Student: A phenylalanine sits on a loop of arsenate-mycothiol transferase ArsC1, at the site this helical minibinder is modelled to cover.

The target sequence is: MKILFLCTGNSCRSILSEVLFNNRAPAGWKAFSAGSKPSGIVHPFTLKTLENLGLSTEGLFSKHIDDCEQYQPDVVITVCDQAAQEACPLYLGAAIKAHWGLSDPSHLNLPEIEKLQEFQKTIDHINRRLDVLFSLDVKQLPRAELIAEINKISNIG

The starting binder is: QELHLSPKQERERERFTRKVYREMEELGMSADEAYRRGSDPDFMRRAMREGLEKIREEFIRERAQ

Here is the predicted structure of the unmutated complex.
């Protein structure tokens, strides 16, 4: 199962989702991330937060969704509301689509300590959704039921 | 329509960007200011052209004011 996490800038929420997914994913599962208007840079709080968790940031970069065709994702998950409103590239037409919205901790006008706490809340939110995703028996679910279960995960706050 | 960097070139840019962040942090720059500068294409293009040593000197001068 290959998942593409999308956010417009590909600097914070989609990067966090990619790394947290890959840290816990079952064998043969992989996540990637991209954006429609990539900032060209991973946010320093994204990097700091992941490193504080002991997670590798090696090889992470902000990238355009058009550069991800070689990954052949089975599922596309938008994590910001703007990305959910954008048209998907043609090569993603057959992929399962879902929207798992997340608050943007990087745009908050907060002191650094409080901003890092907001990043941790986002991480916890992502992990709660991943707990459910990884509990699904994807090999035994019919595609329509798999689509419904993946989309129901968005309700986990 | 837009000039594409190869995945290898994107990785090299990201490594350079992280070196810029490290320099800014060592000089006491906030993460918000580092992100603002790092997401500005004109700043990053100049940083890549002129090198980290010149960028460090500029940060030191700004901090001295």
């Amino acid at each position: 199962m290959k998942i593409l996490f999308l956010c417009t800038g590909n600097s914070c929420r989609s990067i966090l989702s990619e790394v947290l997914f890959n840290n816990r994913a079952p064998a043969g599962w992989k996540a990637f991330s991209a954006g429609s208007k990539p900032s060209g840079i991973v946010h320093p709080f994204t990097l700091k937060t992941l490193e504080n968790l002991g997670l590798s940031t090696e090889g992470l970069f902000s990238k355009h969704i058009d550069d991800c065709e070689q990954y052949q994702p089975d599922v596309v998950i938008t994590v910001c509301d703007q990305a959910a409103q954008e048209a998907c590239p043609l090569y993603l037409g057959a992929a399962i689509k879902a929207h798992w919205g997340l608050s943007d901790p990087s745009h908050l006008n907060l002191p650094e300590i409080e901003k890092l706490q907001e990043f941790q809340k986002t991480i916890d939110h992502i992990n709660r959704r991943l707990d459910v995703l990884f509990s699904l028996d994807v090999k035994q679910l019919p595609r329509a039921e798999l689509i419904a279960e993946i989309n129901k995960i968005s309700n986990i706050g | 329509q837009e000039l594409h960097l190869s995945p290898k070139q994107e990785r090299e840019r990201e490594r350079f960007t992280r070196k810029v962040y490290r320099e800014m942090e060592e000089l006491g720059m906030s993460a918000d200011e580092a992100y603002r500068r790092g997401s500005d294409p004109d700043f990053m293009r100049r940083a890549m052209r002129e090198g980290l040593e010149k960028i460090r000197e500029e940060f030191i001068r700004e901090r001295a004011q």

How do they meet?

Tutor: That residue, Phe61, lies against the binder's first helix, which also reaches target Val42, Leu47 and Thr57. The second helix covers target Ile41, His43 and Pro44. All structures here are predicted, and every change in binding is a model's assessment of them, not a measurement.

Student: What does mutating the binder with Arg11Gln/Arg13Leu/Tyr21Phe/Ser39Gly do?

Tutor: It is predicted to impair binding, so the starting design stays. The mutant cannot be placed reliably on the target. Binder Tyr21 originally hydrogen-bonds to the backbone of target Val42, and phenylalanine lacks the hydroxyl for that, though any of the other mutations could also be responsible.

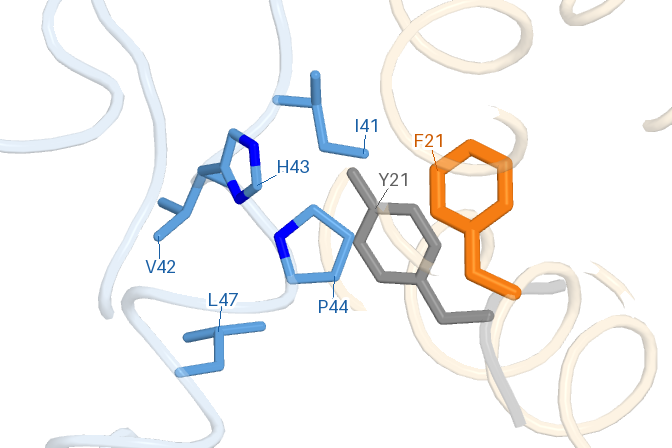
Tyr21Phe near target Ile41, Val42, Pro44 and Leu47, with the old side chain gray, the new one orange and target residues blue. In every panel, a dashed line is a polar contact in that particular model; the description keeps to bonds found in a majority of the models.

Student: What about Pro7Leu?

Tutor: Predicted binding improves, making this the running best. Proline has no consistent partner, whereas leucine lies against target Phe61, Lys63, Asp67, Gln70 and Tyr71. Binder Glu10 and Glu14 also gain hydrogen bonds to the target backbone. Leucine probably extends the nonpolar cover around Phe61, and may suit the helix better.

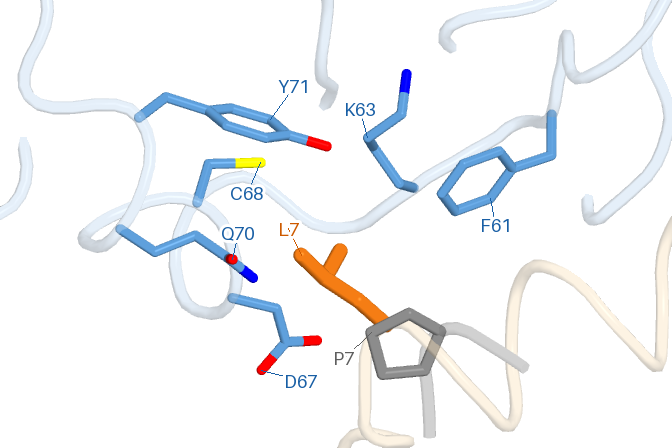
Pro7Leu beside target Phe61, Lys63, Asp67, Gln70 and Tyr71.

Student: And adding Glu10Lys/Ala34Lys/Tyr35Phe?

Tutor: Together they are predicted to improve binding, and all carry forward. Binder Glu10 sits near the like-charged target Asp67, and lysine turns that likely repulsion into a salt bridge. Binder Lys34 reaches target Pro44, while Phe35 gives up tyrosine's hydrogen bond to target Ser11 but still covers Ile41, His43 and Pro44. Their shares cannot be separated.

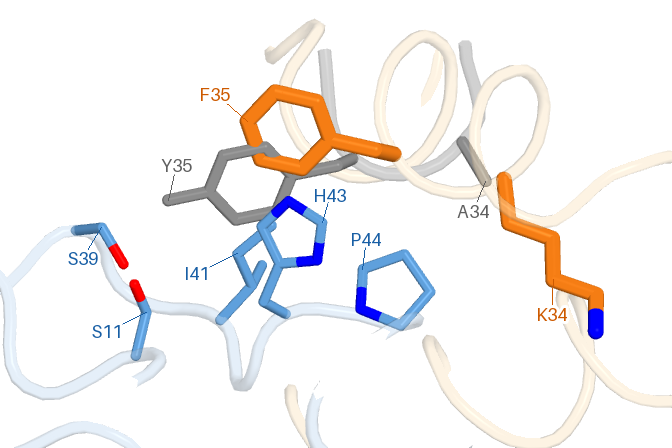
Tyr35Phe and Ala34Lys with target Ser11, Ile41, His43 and Pro44.

Student: How does Arg18Lys fare?

Tutor: It is predicted to impair binding severely and is dropped. Binder Arg18 rests on target Leu47 and hydrogen-bonds to Thr57 and the Leu60 backbone. Lysine is shorter and perhaps cannot span that network in this design, but the mutant has no dependable pose to inspect.

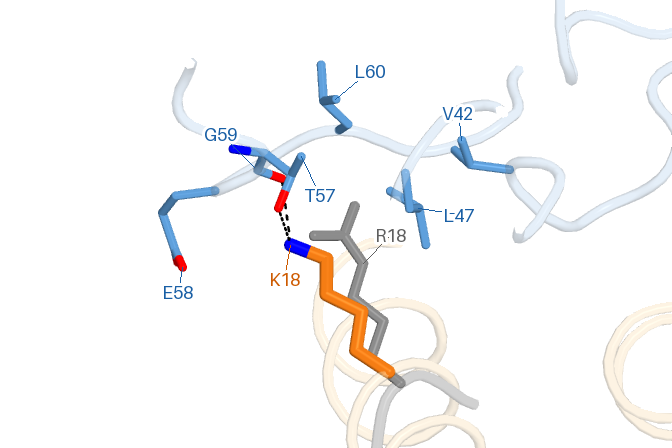
Arg18Lys near target Leu47, Thr57 and Leu60.

Student: What happens with Glu14Gln/Arg18Lys/Ser39Lys/Glu58Ala?

Tutor: Binding is predicted to improve greatly, and this becomes the running best. Binder Gln14 keeps glutamate's contacts with target Val42 and Phe61. Binder Lys18 bonds to target Thr57 but not Leu60, binder Lys39 settles against target Ser39 and Ile41, and binder Ala58 has no regular partner. Since Arg18Lys alone is unfavorable, its effect apparently depends on the accompanying mutations, or they outweigh it.

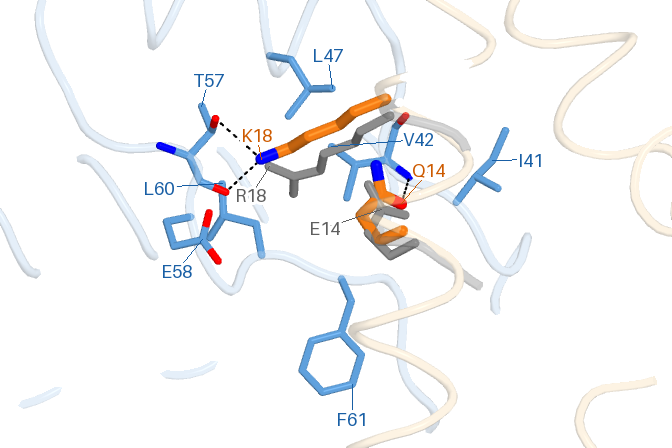
Glu14Gln and Arg18Lys with target Val42, Leu47, Thr57 and Phe61.

Student: And Thr17Val/Phe59Leu?

Tutor: The pair is predicted to improve binding and is kept. Binder residue 17 touches target Ile41 either way, and exchanging a hydroxyl for a methyl plausibly suits that nonpolar neighbor. Binder residue 59 makes no lasting target contact, although it could act through the fold.

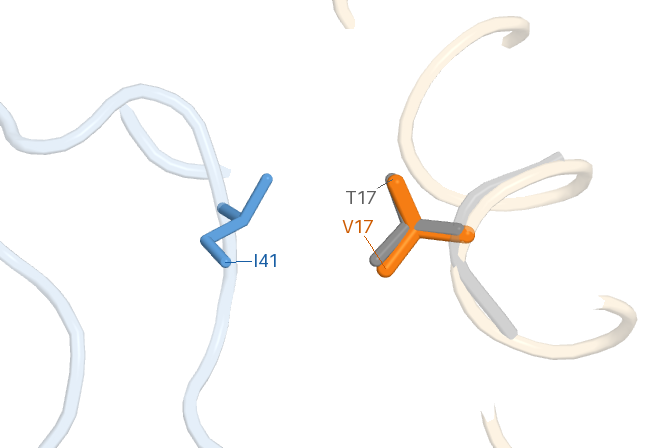
Thr17Val beside target Ile41.

Student: What comes of Arg15Leu/Asp32Ser/Phe35Leu?

Tutor: Predicted binding is strongly impaired, so the running best stands. Binder Arg15 and Asp32 lose their salt bridges to target Glu58 and Lys115, respectively. Binder Leu35 still meets target His43 and Pro44, but misses Ser11 and Ile41, which the ring reaches. Both charge pairing and coverage may matter.

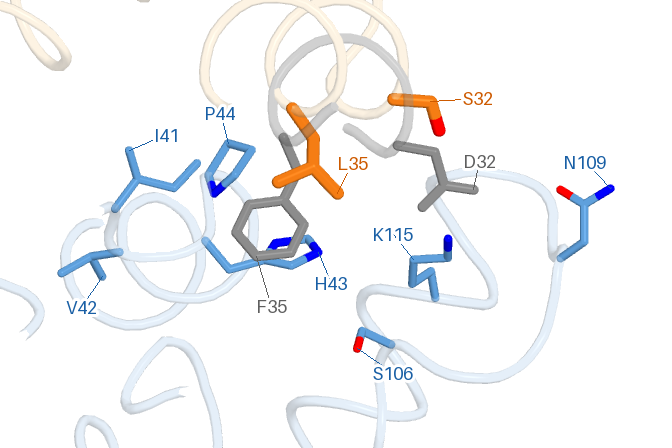
Phe35Leu and Asp32Ser near target Ile41, His43, Pro44 and Lys115.

Student: How about Phe16Leu/Gly38Ala?

Tutor: Predicted binding is about the same, and neither is kept. Binder residue 16 stays off the interface. The new methyl of Ala38 meets target Ile41, but binder Lys18 and Lys39 lose some contacts, possibly offsetting it.

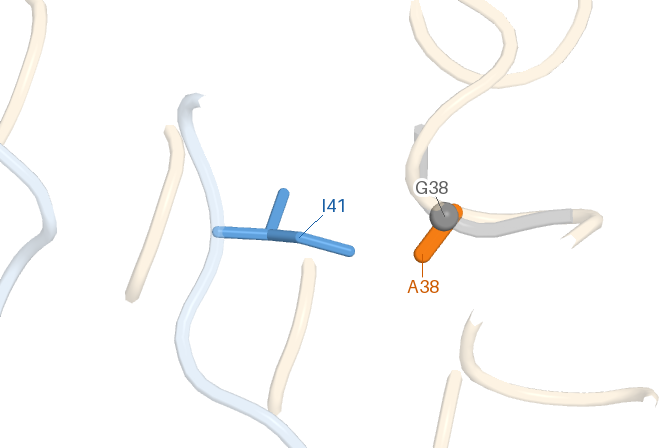
Gly38Ala next to target Ile41.

Student: And Met44Leu?

Tutor: It leaves predicted binding essentially unchanged and is not adopted. Methionine has no stable target contact, and leucine only grazes target Ile41, probably too lightly to matter.

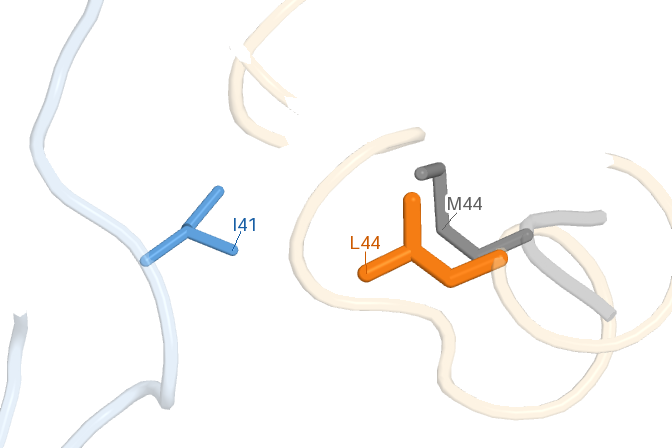
Met44Leu near target Ile41.

Student: What does Arg13Phe/Gln14Glu/Lys18Glu/Lys34Val do?

Tutor: This mutant is predicted to impair binding sharply and is discarded. It has no trustworthy pose. In the running best, binder Arg13, Gln14 and Lys18 hydrogen-bond to the target backbone at Gly40, Val42 and Thr57. Phenylalanine and charged glutamate side chains cannot donate such bonds, a possible cause, although Glu14 does bond to Val42 in earlier designs.

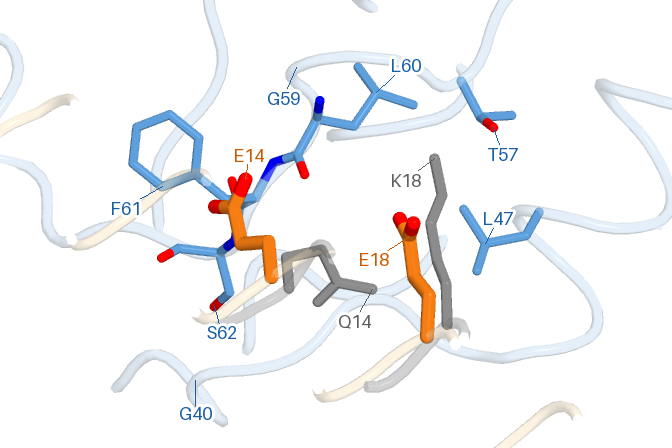
Gln14Glu and Lys18Glu laid onto the earlier design's pose, near target Gly40, Leu47, Thr57 and Phe61.

Student: And Lys18Leu/Asp32Gln?

Tutor: Modelled binding is greatly impaired, so neither stays. Binder Leu18 still touches target Leu47 but cannot hydrogen-bond to Thr57. Neutral Gln32 loses the salt bridge to target Lys115 and merely brushes Asn109. Either polar loss could be costly.

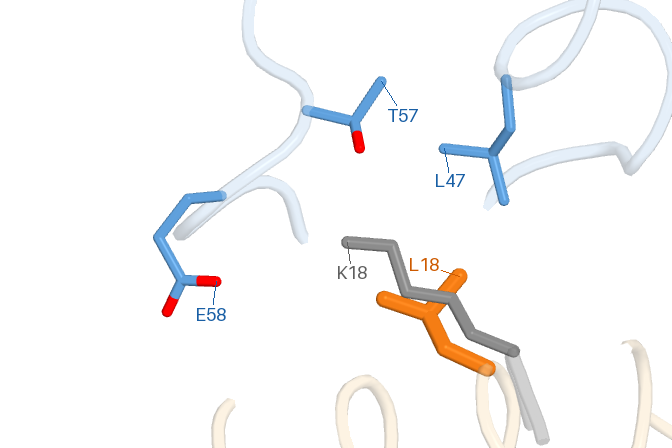
Lys18Leu with target Leu47, Thr57 and Glu58.

Student: What about Lys18Arg/Glu25Asp/Lys39Ser?

Tutor: They are predicted to impair binding markedly and are set aside. Binder Arg18 gains a salt bridge to target Glu51 but lacks lysine's bond to the Thr57 backbone. Shortening binder residues 25 and 39 loses a faint contact with target Lys48 and the contact with target Ser39. Binder Arg15 also parts from target Glu58. A new salt bridge evidently guarantees nothing.

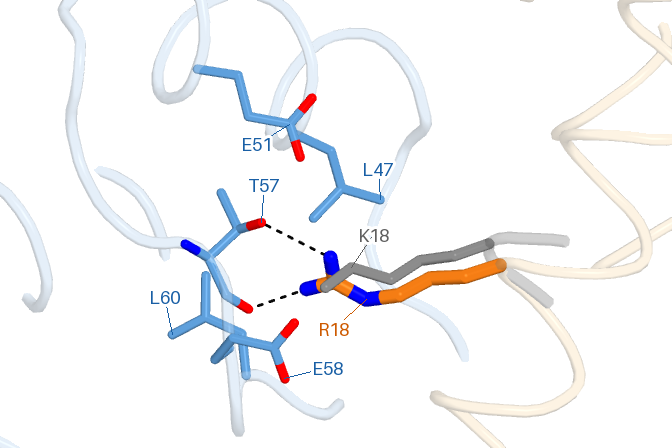
Lys18Arg among target Leu47, Glu51, Thr57 and Glu58.

Student: How does Glu2Lys/Arg11His/Arg13Tyr turn out?

Tutor: It impairs predicted binding, leaving the running best in place. Binder His11 adds a hydrogen bond to the backbone of target Gly59, but Tyr13 loses arginine's bond to the target Gly40 backbone, and Lys2 loses a marginal contact there. The losses may outweigh the gain.

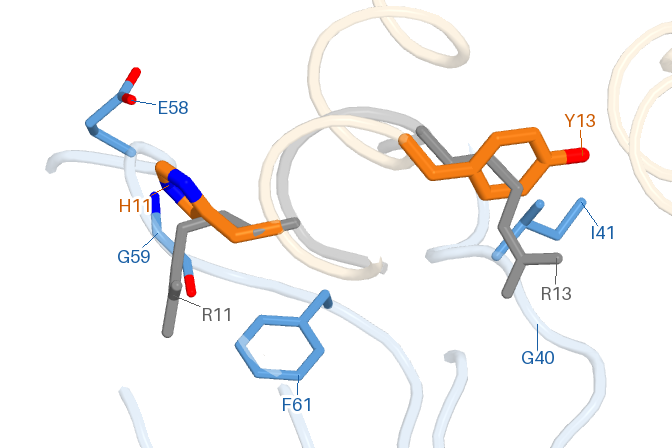
Arg11His and Arg13Tyr with target Gly40, Ile41, Gly59 and Phe61.

Student: And Glu25Asp/Asp32Ser/Lys34Asn/Phe35Trp?

Tutor: A large impairment of binding is predicted, and none is retained. Binder Trp35 and Asn34 touch the same target residues as their predecessors. However, Ser32 forfeits the salt bridge to target Lys115, and binder Ser30 and Ala31 lose contacts with target Glu112. Loosening from that target helix is one plausible explanation.

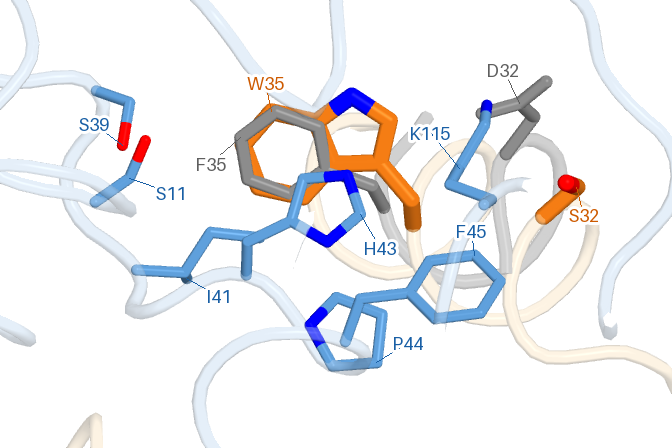
Phe35Trp and Asp32Ser near target Ser11, Ile41, His43, Pro44 and Lys115.

Student: What does Lys34Val do alone?

Tutor: It is predicted to impair binding heavily, so lysine stays. Both side chains touch target Pro44, and although binder Ser30 loses target Glu112, the contacts hardly explain so large an effect. Valine branches close to the backbone and may unsettle the second helix.

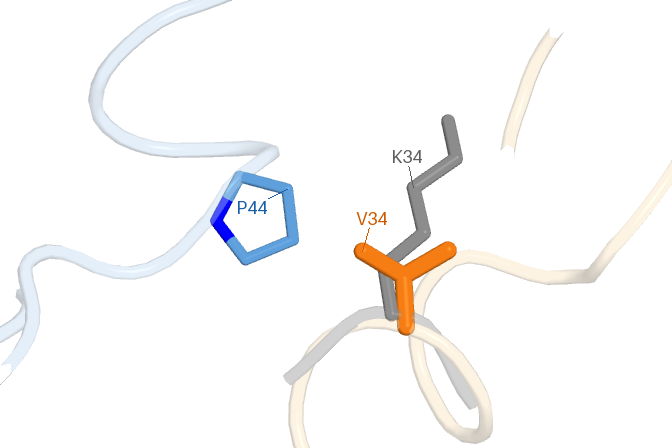
Lys34Val beside target Pro44.

Student: And Ser30Tyr/Gly38Trp?

Tutor: These strongly impair modelled binding and are dropped. Binder Tyr30 reaches target Pro44 and Lys48, while Trp38 covers target Ile41, His43 and Pro44. New salt bridges form, but binder Arg15, Ala31 and Asp32 lose their bonds to target Glu58, Glu112 and Lys115, respectively. The bulky rings seem to shift the binder into a less favorable position.

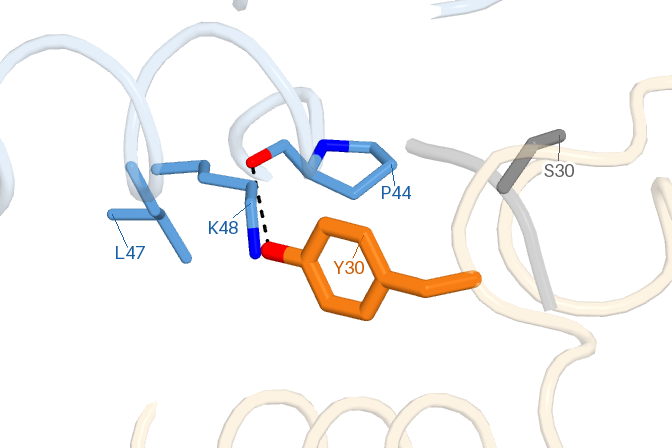
Ser30Tyr near target Pro44, Leu47 and Lys48, with the old binder laid onto the new pose.

Student: What about Gly38Ala by itself?

Tutor: No real change in binding is predicted, so glycine remains. Alanine meets target Ile41 more fully than glycine does, suggesting room for a methyl but little reward.

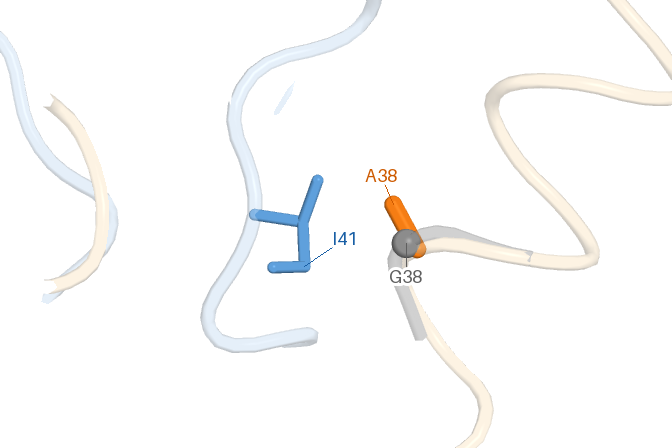
Gly38Ala beside target Ile41.

Student: And Ser30Lys/Phe35Val?

Tutor: Binding is predicted to be severely impaired, and the mutant is rejected. No reliable pose emerges. Valine probably cannot cover target Ser11, Ile41, His43 and Pro44 as binder Phe35 does, but replacing Ser30 beside target Glu112 may also hurt.

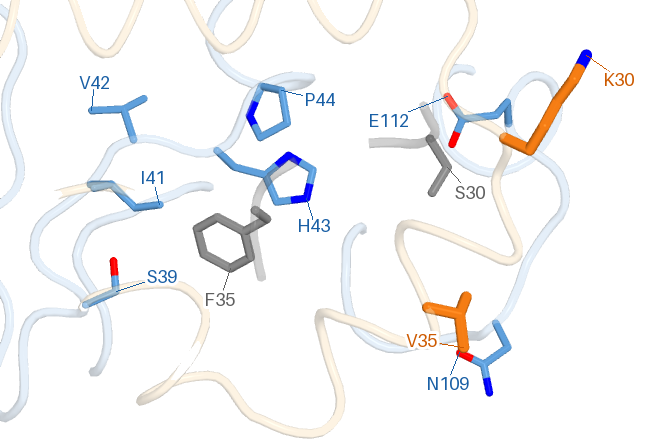
Phe35Val and Ser30Lys laid onto the earlier design's pose, near target Ile41, His43, Pro44 and Glu112.

Student: What happens with Arg15Lys/Val20Leu/Gly38Ala/Met44Leu?

Tutor: The combination is predicted to improve binding and becomes the running best. The contacts do not explain why. Binder Lys15 loses arginine's salt bridge to target Glu58. Binder Lys18 now pairs with that glutamate, but leaves target Leu47 and the Thr57 backbone. Binder Leu20 has no steady partner, and Ala38 and Leu44, each neutral alone, only skim target Ile41. The benefit may lie within the binder's fold.

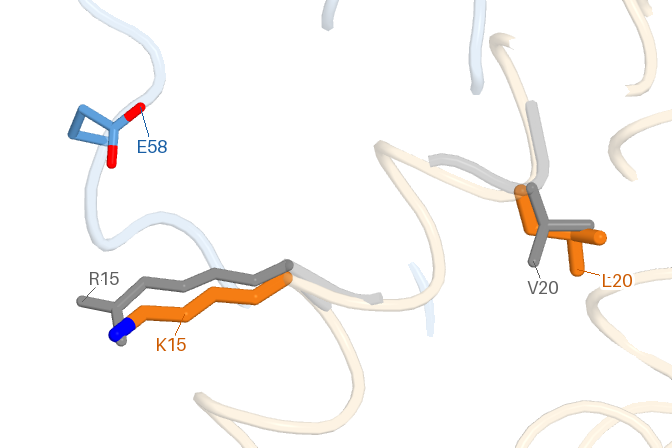
Arg15Lys and Val20Leu with target Glu58.

Student: Which design is best overall?

Tutor: That one, with predicted binding greatly improved over the start and a confidently modelled interface. Its sequence is: QELHLSLKQKRERQKFVKKLYREMEELGMSADEKFRRAKDPDFLRRAMREGLEKIREALIRERAQ

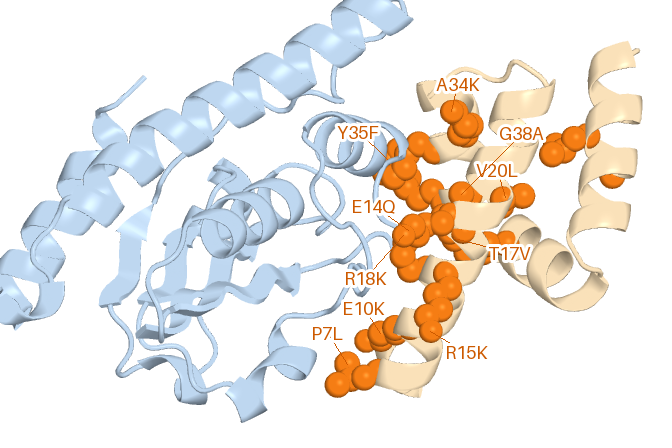
The whole final complex, with the target pale blue, the binder pale orange and side chains that differ from the start as orange spheres.

Student: So what does this target want from a binder?

Tutor: Along the binder's first helix, the predictions favor Leu7 against target Phe61 and, within combined mutations, a positive residue 10 beside target Asp67 and a nonpolar residue 17 on target Ile41. They favor hydrogen-bond donors at binder positions 13, 14, 18 and 21, facing target Gly40, Val42 and Thr57. The choice between lysine and arginine at 18 appears to depend on context.

Around the second helix, they favor Lys34 over valine beside target Pro44. Grouped mutations also point to Phe35 across target Ile41, His43 and Pro44, Asp32 opposite target Lys115, a small residue 30 beside target Glu112, and Lys39 against target Ser39. They argue against stripping out those polar partners, shrinking residue 35, or putting large rings at both 30 and 38, even when new contacts appear.